Scientist: The target is the flagellar protein FliT from Simiduia: MSLVPHSQLRLVRIRKALEGALAAQEWDRLRQLDVDLMAALDQASDDPNRHPETLLSELAVIVDLYKDLVLSNELHRQTGGI

The starting binder is a nanobody, numbered sequentially along its chain: QVQLVESGGGLVRPGGSLRLSCAASGSSFRPFIMGWYRQAPGKQRELVARIIGSDFANYADSVKGRFTISRDNAKNAVYLQMNSLKPEDTAVYYCNALSLLGGAEEYWGQGTQVTVSS

Co-folded model of the target and the binder:
């Protein structure tokens, strides 16, 4: 009854991959993960069995990760060089 | 090079409506997160509304029920429908986007003025 659908579990897996890429500073992976995330979100959005409350919670975490990634990359770009 | 261009600002009476538009340059640019921020004179810039992916919207408490953010992926544009406007909504409104496609970048528009006054 309370099973999270596969479409939302895919979002969780991608979010964890983003956390890993940030921690390991694997910037090359971010482009593919962004593409994967867009597709996974479209799938979850279209899923008639979605759990809205947990979906919104997961999206809030992903937004915070995007902010962290942007700030981390901007800091590297501003402090790069010598 | 991505540029965000806002339009639709102006002067409106209290209780009126405006629709802001933000278009991104380049047909392949589709950031995962787009949104609107505003800054009134002497105040810090604050989030107004954010859209995640195609249709998951998030709003500041002060605008819930009055403002609606939406996105047109075919036109690569985001919109802010502002209803029941109050003098407190007077600010410069900025379009914002977050994307990982360019190596984790944030984009800002130049802003559009909204003034709500008698």
């Amino acid at each position: 009854m309370s099973l999270v659908p596969h479409s939302q579990l895919r979002l969780v897996r991608i979010r964890k991959a983003l956390e890993g890429a940030l921690a390991a500073q694997e910037w090359d992976r971010l482009r593919q993960l962004d593409v994967d995330l867009m597709a996974a979100l479209d799938q979850a959005s279209d899923d008639p069995n979605r759990h809205p409350e947990t979906l919104l919670s997961e999206l809030a975490v992903i937004v915070d990760l995007y902010k962290d990634l942007v700030l981390s990359n901007e800091l590297h770009r501003q402090t790069g060089g010598i | 090079q991505v540029q965000l261009v806002e339009s639709g600002g102006g002067l409106v009476r209290p209780g009126g409506s405006l629709r802001l538009s933000c278009a991104a340059s380049g047909s392949s640019f589709r950031p995962f997160i787009m949104g609107w921020y505003r800054q009134a004179p002497g105040k810090q810039r604050e989030l107004v509304a954010r859209i995640i992916g195609s249709d998951f919207a998030n709003y500041a408490d002060s605008v819930k029920g009055r403002f609606t953010i939406s996105r047109d992926n075919a036109k690569n544009a985001v919109y802010l429908q502002m209803n029941s406007l109050k003098p407190e909504d007077t600010a410069v409104y900025y379009c914002n986007a977050l994307s990982l496609l360019g190596g984790a970048e944030e984009y800002w528009g130049q802003g559009t003025q909204v003034t709500v006054s008698s």

Colleague: Every structure and outcome here is a prediction, and none rests on a binding measurement.

Scientist: The binder's Ile52, in CDR2, rests against the target's Leu59 and Val63, and its Leu98, in CDR3, against Tyr66. Are Ile52Val and Leu98Ile together predicted to reduce binding?

Colleague: Yes, sharply, so the starting design remains the parent sequence. The variant has no reliable placement on the target. Valine is shorter and isoleucine branches nearer the backbone, so either could spoil a close hydrophobic fit.

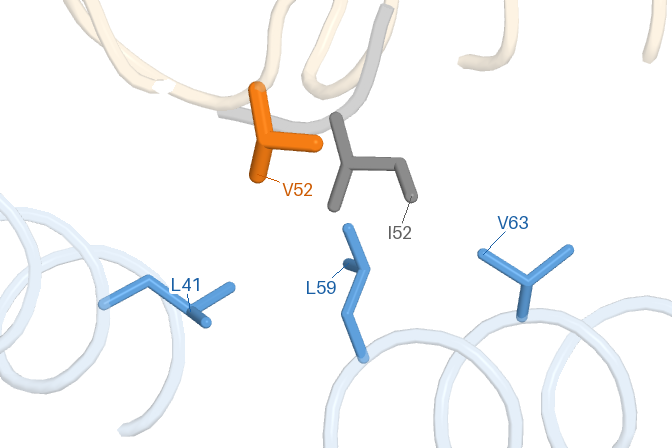
Ile52Val beside the target's Leu41, Leu59 and Val63, with the old side chain gray, the new one orange and target residues blue. Throughout, dashed lines are the polar contacts of just the one model drawn; the description keeps to bonds found in a majority of the models.

Scientist: The binder's Ser99, in CDR3, makes no consistent contact. How would Ser99Thr change engagement with the target?

Colleague: It strengthens predicted engagement and joins the parent sequence. The threonine only grazes the target's Asp34 and Tyr66, but the binder's neighboring Leu100 gains a backbone hydrogen bond to Asp34. Threonine's branching may steady the loop in a shape that allows this bond.

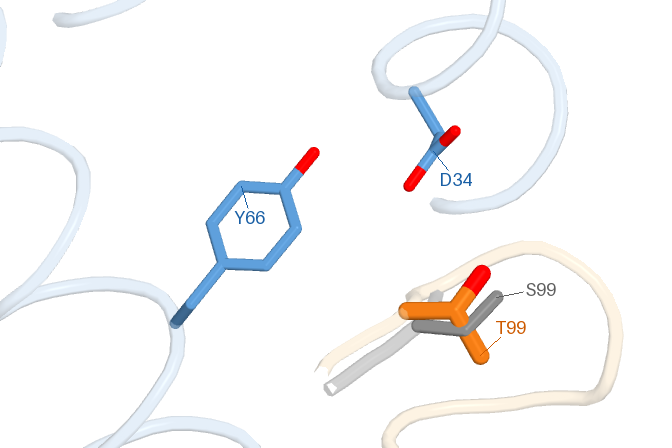
Ser99Thr with the target's Asp34 and Tyr66.

Scientist: The binder's Leu101, in CDR3, lies against the target's Asp34, and its backbone hydrogen-bonds to the target's Arg31. Does Leu101Arg enhance modelled binding?

Colleague: No, it greatly reduces predicted binding and is dropped. No credible complex emerges. Arginine might seem a natural partner for Asp34, but the target's Arg31 is also close and could repel it.

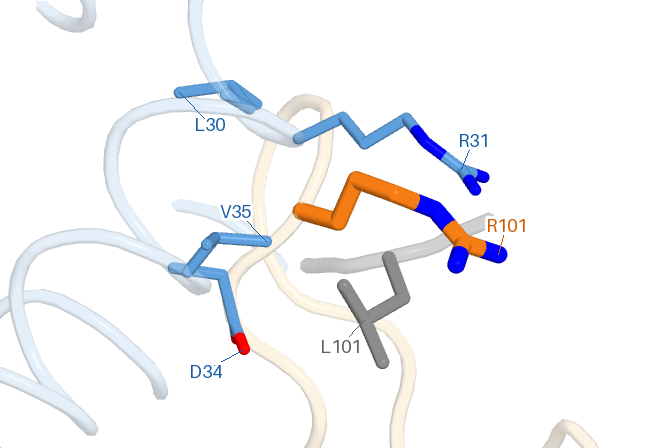
Leu101Arg overlaid on the parent's pose, near the target's Leu30, Arg31, Asp34 and Val35.

Scientist: At the same position, could Leu101Ile give the binder a tighter hold?

Colleague: No, the predicted hold stays similar, so leucine stays. Isoleucine still meets the target's Asp34, although the backbone bond to Arg31 is gone. That bond seems dispensable, and a hydrophobic side chain of similar size appears sufficient.

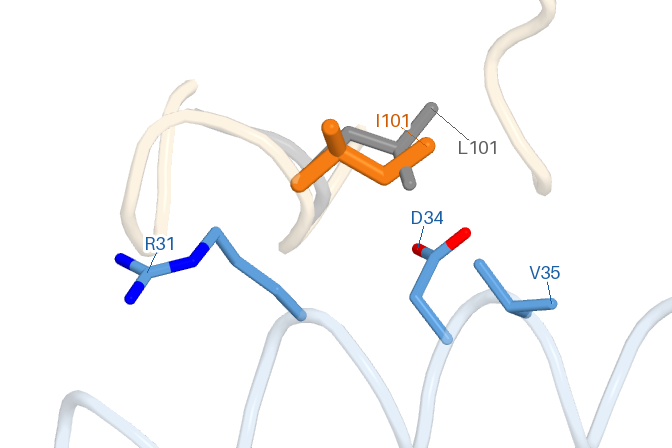
Leu101Ile with the target's Arg31, Asp34 and Val35.

Scientist: The binder's Ser54, in CDR2, hydrogen-bonds to the target's Asp42. Is Ser54Asn worth synthesizing if my goal is tighter binding?

Colleague: Likely yes: predicted binding improves, and it enters the parent sequence. Asparagine bonds to the same Asp42, so the contacts alone don't explain the gain. Its longer amide side chain may reach the carboxylate at a better angle.

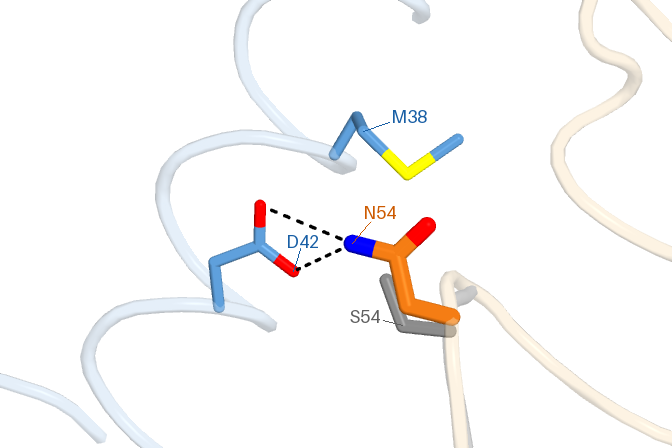
Ser54Asn with the target's Met38 and Asp42.

Scientist: In CDR2, Ile52 sits on the target's Leu59 and Val63, while Phe56 covers the target's Leu55, Leu56 and Leu59. Do Ile52Gln and Phe56Leu together weaken or strengthen binding?

Colleague: They weaken predicted binding severely, and neither is kept. The binder has no dependable pose. Glutamine brings a polar amide to a hydrophobic patch, and leucine offers less surface than the ring, so either could be responsible.

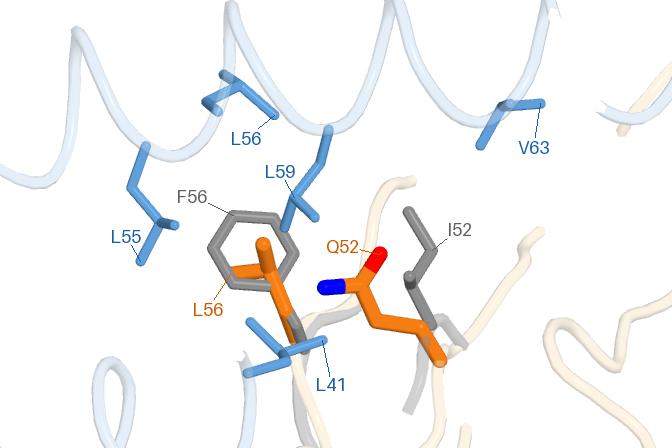
Ile52Gln and Phe56Leu overlaid on the parent's pose, with the target's Leu41, Leu55, Leu56, Leu59 and Val63.

Scientist: The binder's Pro31, in CDR1, just brushes the target's Met38. Is Pro31Phe expected to reduce binding?

Colleague: Yes, predicted binding falls steeply, so proline stays. The complex becomes uncertain, which such a light contact hardly explains. Proline restricts the backbone and may position the binder's adjacent Phe32 against the target.

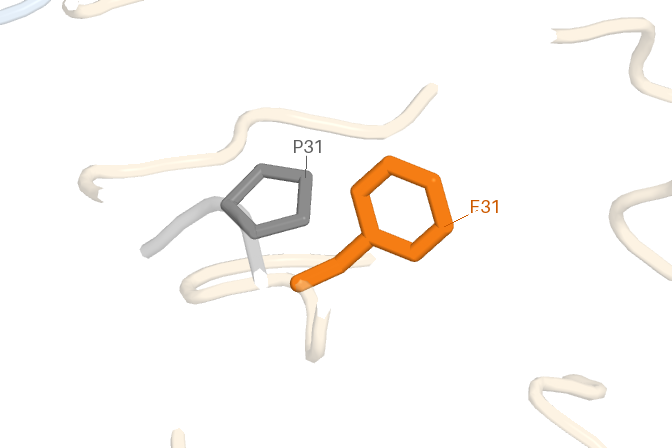
Pro31Phe, with no target residue close enough to be drawn.

Scientist: In CDR3, Leu100 nestles among the target's Leu30, Asp34, Tyr66 and Leu69, with its backbone bonded to Asp34, which Leu101 also touches. How would Leu100Ser with Leu101Met change engagement?

Colleague: Predicted engagement is far weaker, and the parent sequence stands. No trustworthy arrangement appears. Serine would leave much of a largely hydrophobic pocket empty, which makes it my main suspect, although methionine's effect isn't separated.

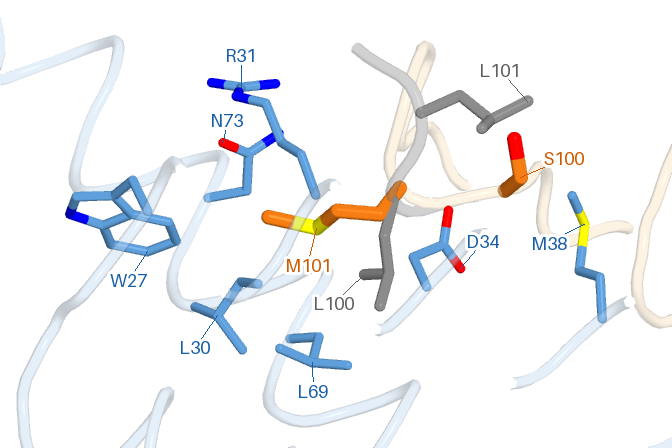
Leu100Ser and Leu101Met near the target's Trp27, Leu30, Arg31, Asp34, Met38, Leu69 and Asn73.

Scientist: The binder's Glu105, in CDR3, lightly touches the target's Val70 and Asn73, as Pro31 does Met38. Does combining Pro31Phe with Glu105Ile enhance binding?

Colleague: No, predicted binding drops, though less than with Pro31Phe alone, and the pair is set aside. The phenylalanine finds no stable contact, the isoleucine skims the target's Val70, and the binder's Arg30 gains a salt bridge to the target's Asp42. Losing the proline may still be the cost. Why Glu105Ile softens it is unclear.

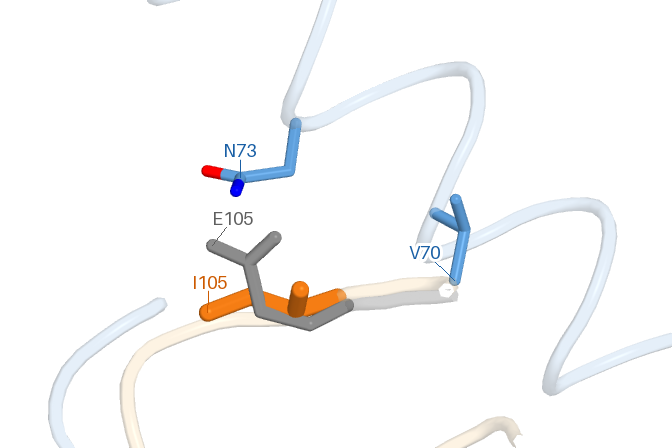
Glu105Ile with the target's Val70 and Asn73.

Scientist: Returning to the binder's Ile52, on the target's Leu59 and Val63, could Ile52Leu alone give a tighter hold?

Colleague: No, the predicted hold is much looser, so isoleucine stays. The binder no longer docks convincingly. Leucine has the same size and similar hydrophobicity, which suggests that this site needs isoleucine's particular branching.

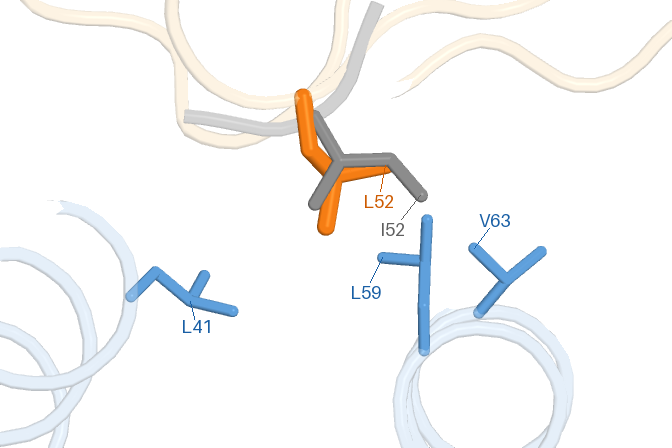
Ile52Leu with the target's Leu41, Leu59 and Val63.

Scientist: The binder's Phe32, in CDR1, presses against the target's Leu37, Met38, Leu41 and Tyr66, and Leu100 occupies the pocket by Leu30 and Leu69. Is Phe32Asn with Leu100Lys worth synthesizing for tighter binding?

Colleague: No, it is predicted to bind far worse and isn't carried forward. Its position on the target is unresolved. Both mutations put polar groups into hydrophobic surroundings, where shedding water is costly, and either might be enough.

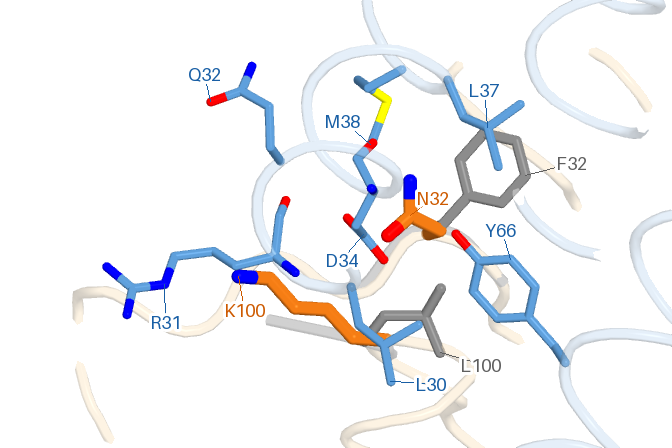
Phe32Asn and Leu100Lys overlaid on the parent's pose, near the target's Leu30, Asp34, Leu37, Met38 and Tyr66.

Scientist: Ile33, in CDR1, contacts the target's Val63 and Tyr66. Ala104, in CDR3, lies against the target's Leu69 and Val70, with a backbone hydrogen bond to Asn73. Do Ile33Leu and Ala104Tyr weaken or strengthen binding?

Colleague: They weaken predicted binding drastically and are discarded. There is no reliable complex to inspect. Tyrosine may be too bulky where alanine lets the backbone approach the target's helix, but leucine's altered shape could also contribute.

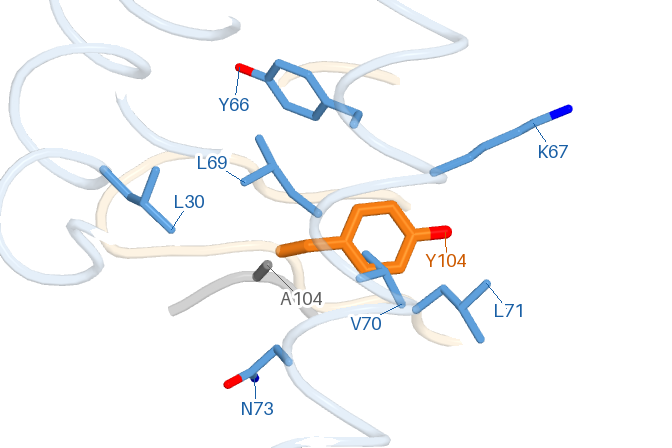
Ala104Tyr overlaid on the parent's pose, near the target's Tyr66, Leu69, Val70 and Asn73.

Scientist: What about Pro31Val, replacing the binder's light touch on the target's Met38? Is it expected to reduce binding?

Colleague: Yes, by a large predicted margin, so proline is retained. The docking is again uncertain. Valine is close to proline in size, so its sharing phenylalanine's outcome points toward backbone shape more than bulk.

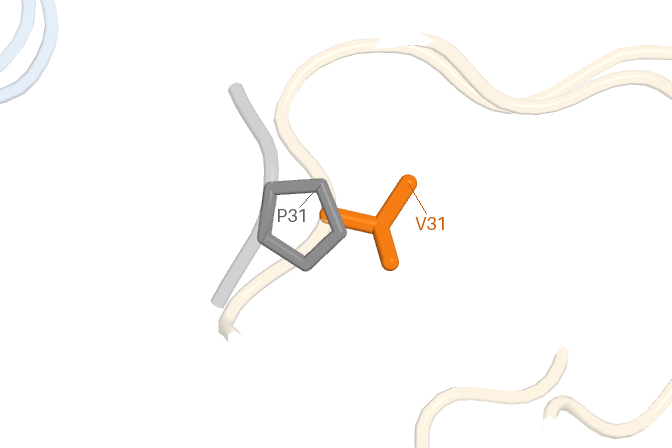
Pro31Val, with no target residue near enough to be drawn.

Scientist: The binder's Leu98 leans on the target's Tyr66, and its Leu101 on Asp34. How would Leu98Arg with Leu101Ser change engagement?

Colleague: Predicted engagement weakens greatly, and the parent sequence is unchanged. No well-defined pose forms. Arginine would bring positive charge near the target's Lys67, while serine gives up hydrophobic surface. Their shares can't be separated.

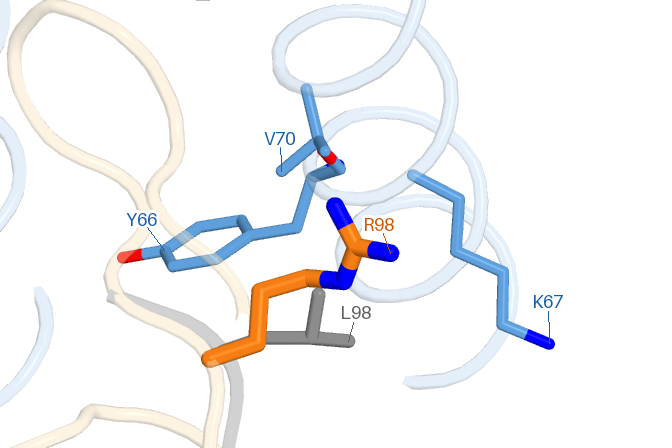
Leu98Arg overlaid on the parent's pose, with the target's Tyr66, Lys67 and Val70.

Scientist: Gly53, in CDR2, grazes the target's Met38 and Leu41, and Leu100 sits among the target's Leu30, Asp34, Tyr66 and Leu69. Does Gly53Ser with Leu100Phe enhance binding?

Colleague: No, predicted binding is much reduced, and both are dropped. The binder lacks a convincing placement. Phenylalanine may overfill the pocket, or serine may crowd a turn that relies on glycine's flexibility.

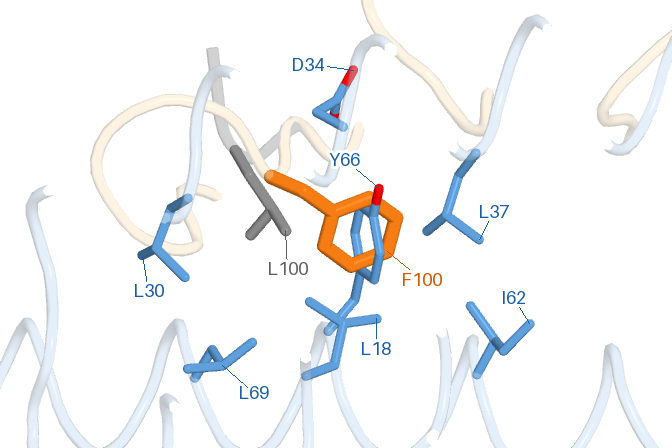
Leu100Phe overlaid on the parent's pose, among the target's Leu18, Leu30, Asp34, Leu37, Ile62, Tyr66 and Leu69.

Scientist: The binder's Arg30, in CDR1, makes glancing contact with the target's Met38, as does Asn58, in CDR2, with the target's Leu56. Could Arg30Asn with Asn58Ile give a tighter hold?

Colleague: Yes, the predicted hold is tighter, and both join the parent sequence. The new asparagine still only brushes Met38, while the isoleucine now packs against the target's Leu56. Extending the hydrophobic patch is a plausible reason, though neither mutation is assessed alone.

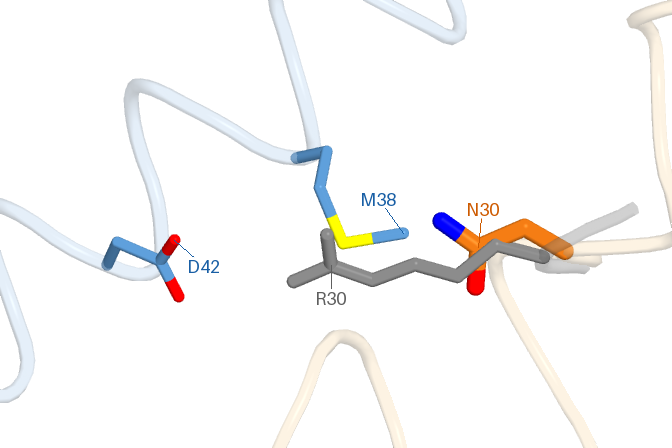
Arg30Asn with the target's Met38 and Asp42.

Scientist: The binder's Thr99 skims the target's Asp34 and Tyr66, and Leu100 fills its pocket while bonding through its backbone to Asp34. Is Thr99Val with Leu100Ile worth synthesizing for tighter binding?

Colleague: No, it is predicted to bind far worse and is left behind. Valine makes no lasting contact. Isoleucine keeps the pocket contacts and adds the target's Arg31, but the backbone bond to Asp34 disappears. The binder's Phe32 also picks up the target's Ile62, and Ala104 the target's Trp27. Either mutation may shift the loop, and the extra contacts apparently don't compensate.

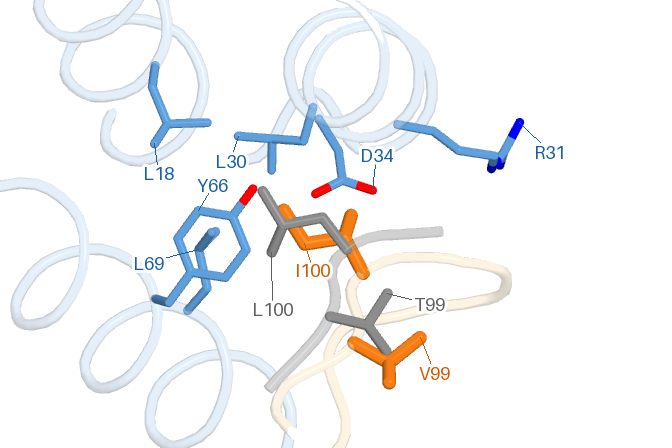
Thr99Val and Leu100Ile with the target's Leu18, Leu30, Arg31, Asp34, Tyr66 and Leu69.

Scientist: With the binder's Thr99 lying just beside the target's Asp34 and Tyr66, does Thr99Asp weaken or strengthen binding?

Colleague: It weakens predicted binding sharply, so threonine stays. No credible pose remains. A carboxylate here would probably repel the target's Asp34 and disturb the neighboring backbone bond.

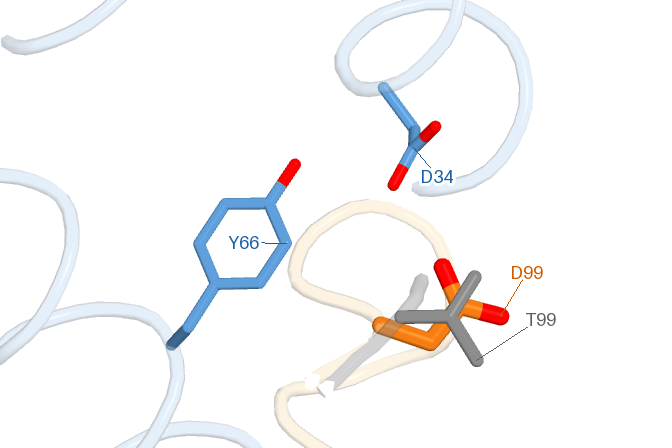
Thr99Asp overlaid on the parent's pose, with the target's Asp34 and Tyr66.

Scientist: Which design comes out best overall?

Colleague: The one carrying Arg30Asn, Ser54Asn, Asn58Ile and Ser99Thr, which has a confidently modelled interface and is predicted to bind far better than the start: QVQLVESGGGLVRPGGSLRLSCAASGSSFNPFIMGWYRQAPGKQRELVARIIGNDFAIYADSVKGRFTISRDNAKNAVYLQMNSLKPEDTAVYYCNALTLLGGAEEYWGQGTQVTVSS

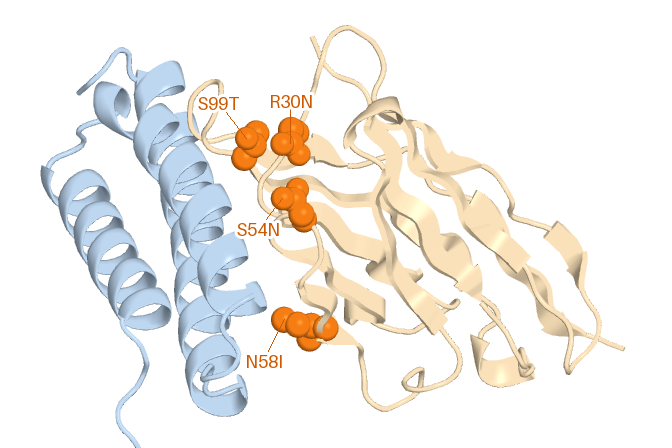
The whole final complex, with the target pale blue, the binder pale orange and side chains that differ from the start as orange spheres.

Scientist: What does this target want from a binder?

Colleague: The predictions favor closely fitted hydrophobic side chains along its helices. The binder's Phe32 covers the target's Leu37, Met38, Leu41 and Tyr66. Binder residues Ile33, Leu98 and Leu100 also gather around that tyrosine, with Leu100 reaching the target's Leu30 and Leu69. In CDR2, Ile52, Phe56 and Ile58 together cover the target's Leu41, Leu55, Leu56, Leu59 and Val63.

Around this core, they favor neutral polar residues near the target's acids: Asn54 bonding to Asp42, and Thr99 apparently supporting Leu100's backbone bond to Asp34. The binder's small Ala104 bonds through its backbone to the target's Asn73, and Glu105 pairs with the target's Arg77. Binder position 101 accepts leucine or isoleucine.

The clearest things to avoid, from single mutations, are replacing the binder's Pro31, swapping Ile52 even for leucine, and introducing aspartate at 99 or arginine at 101. Paired mutations also caution, less specifically, against polar or resized side chains in the core. The predicted gains come from lightly engaged positions, with the hydrophobic core left intact.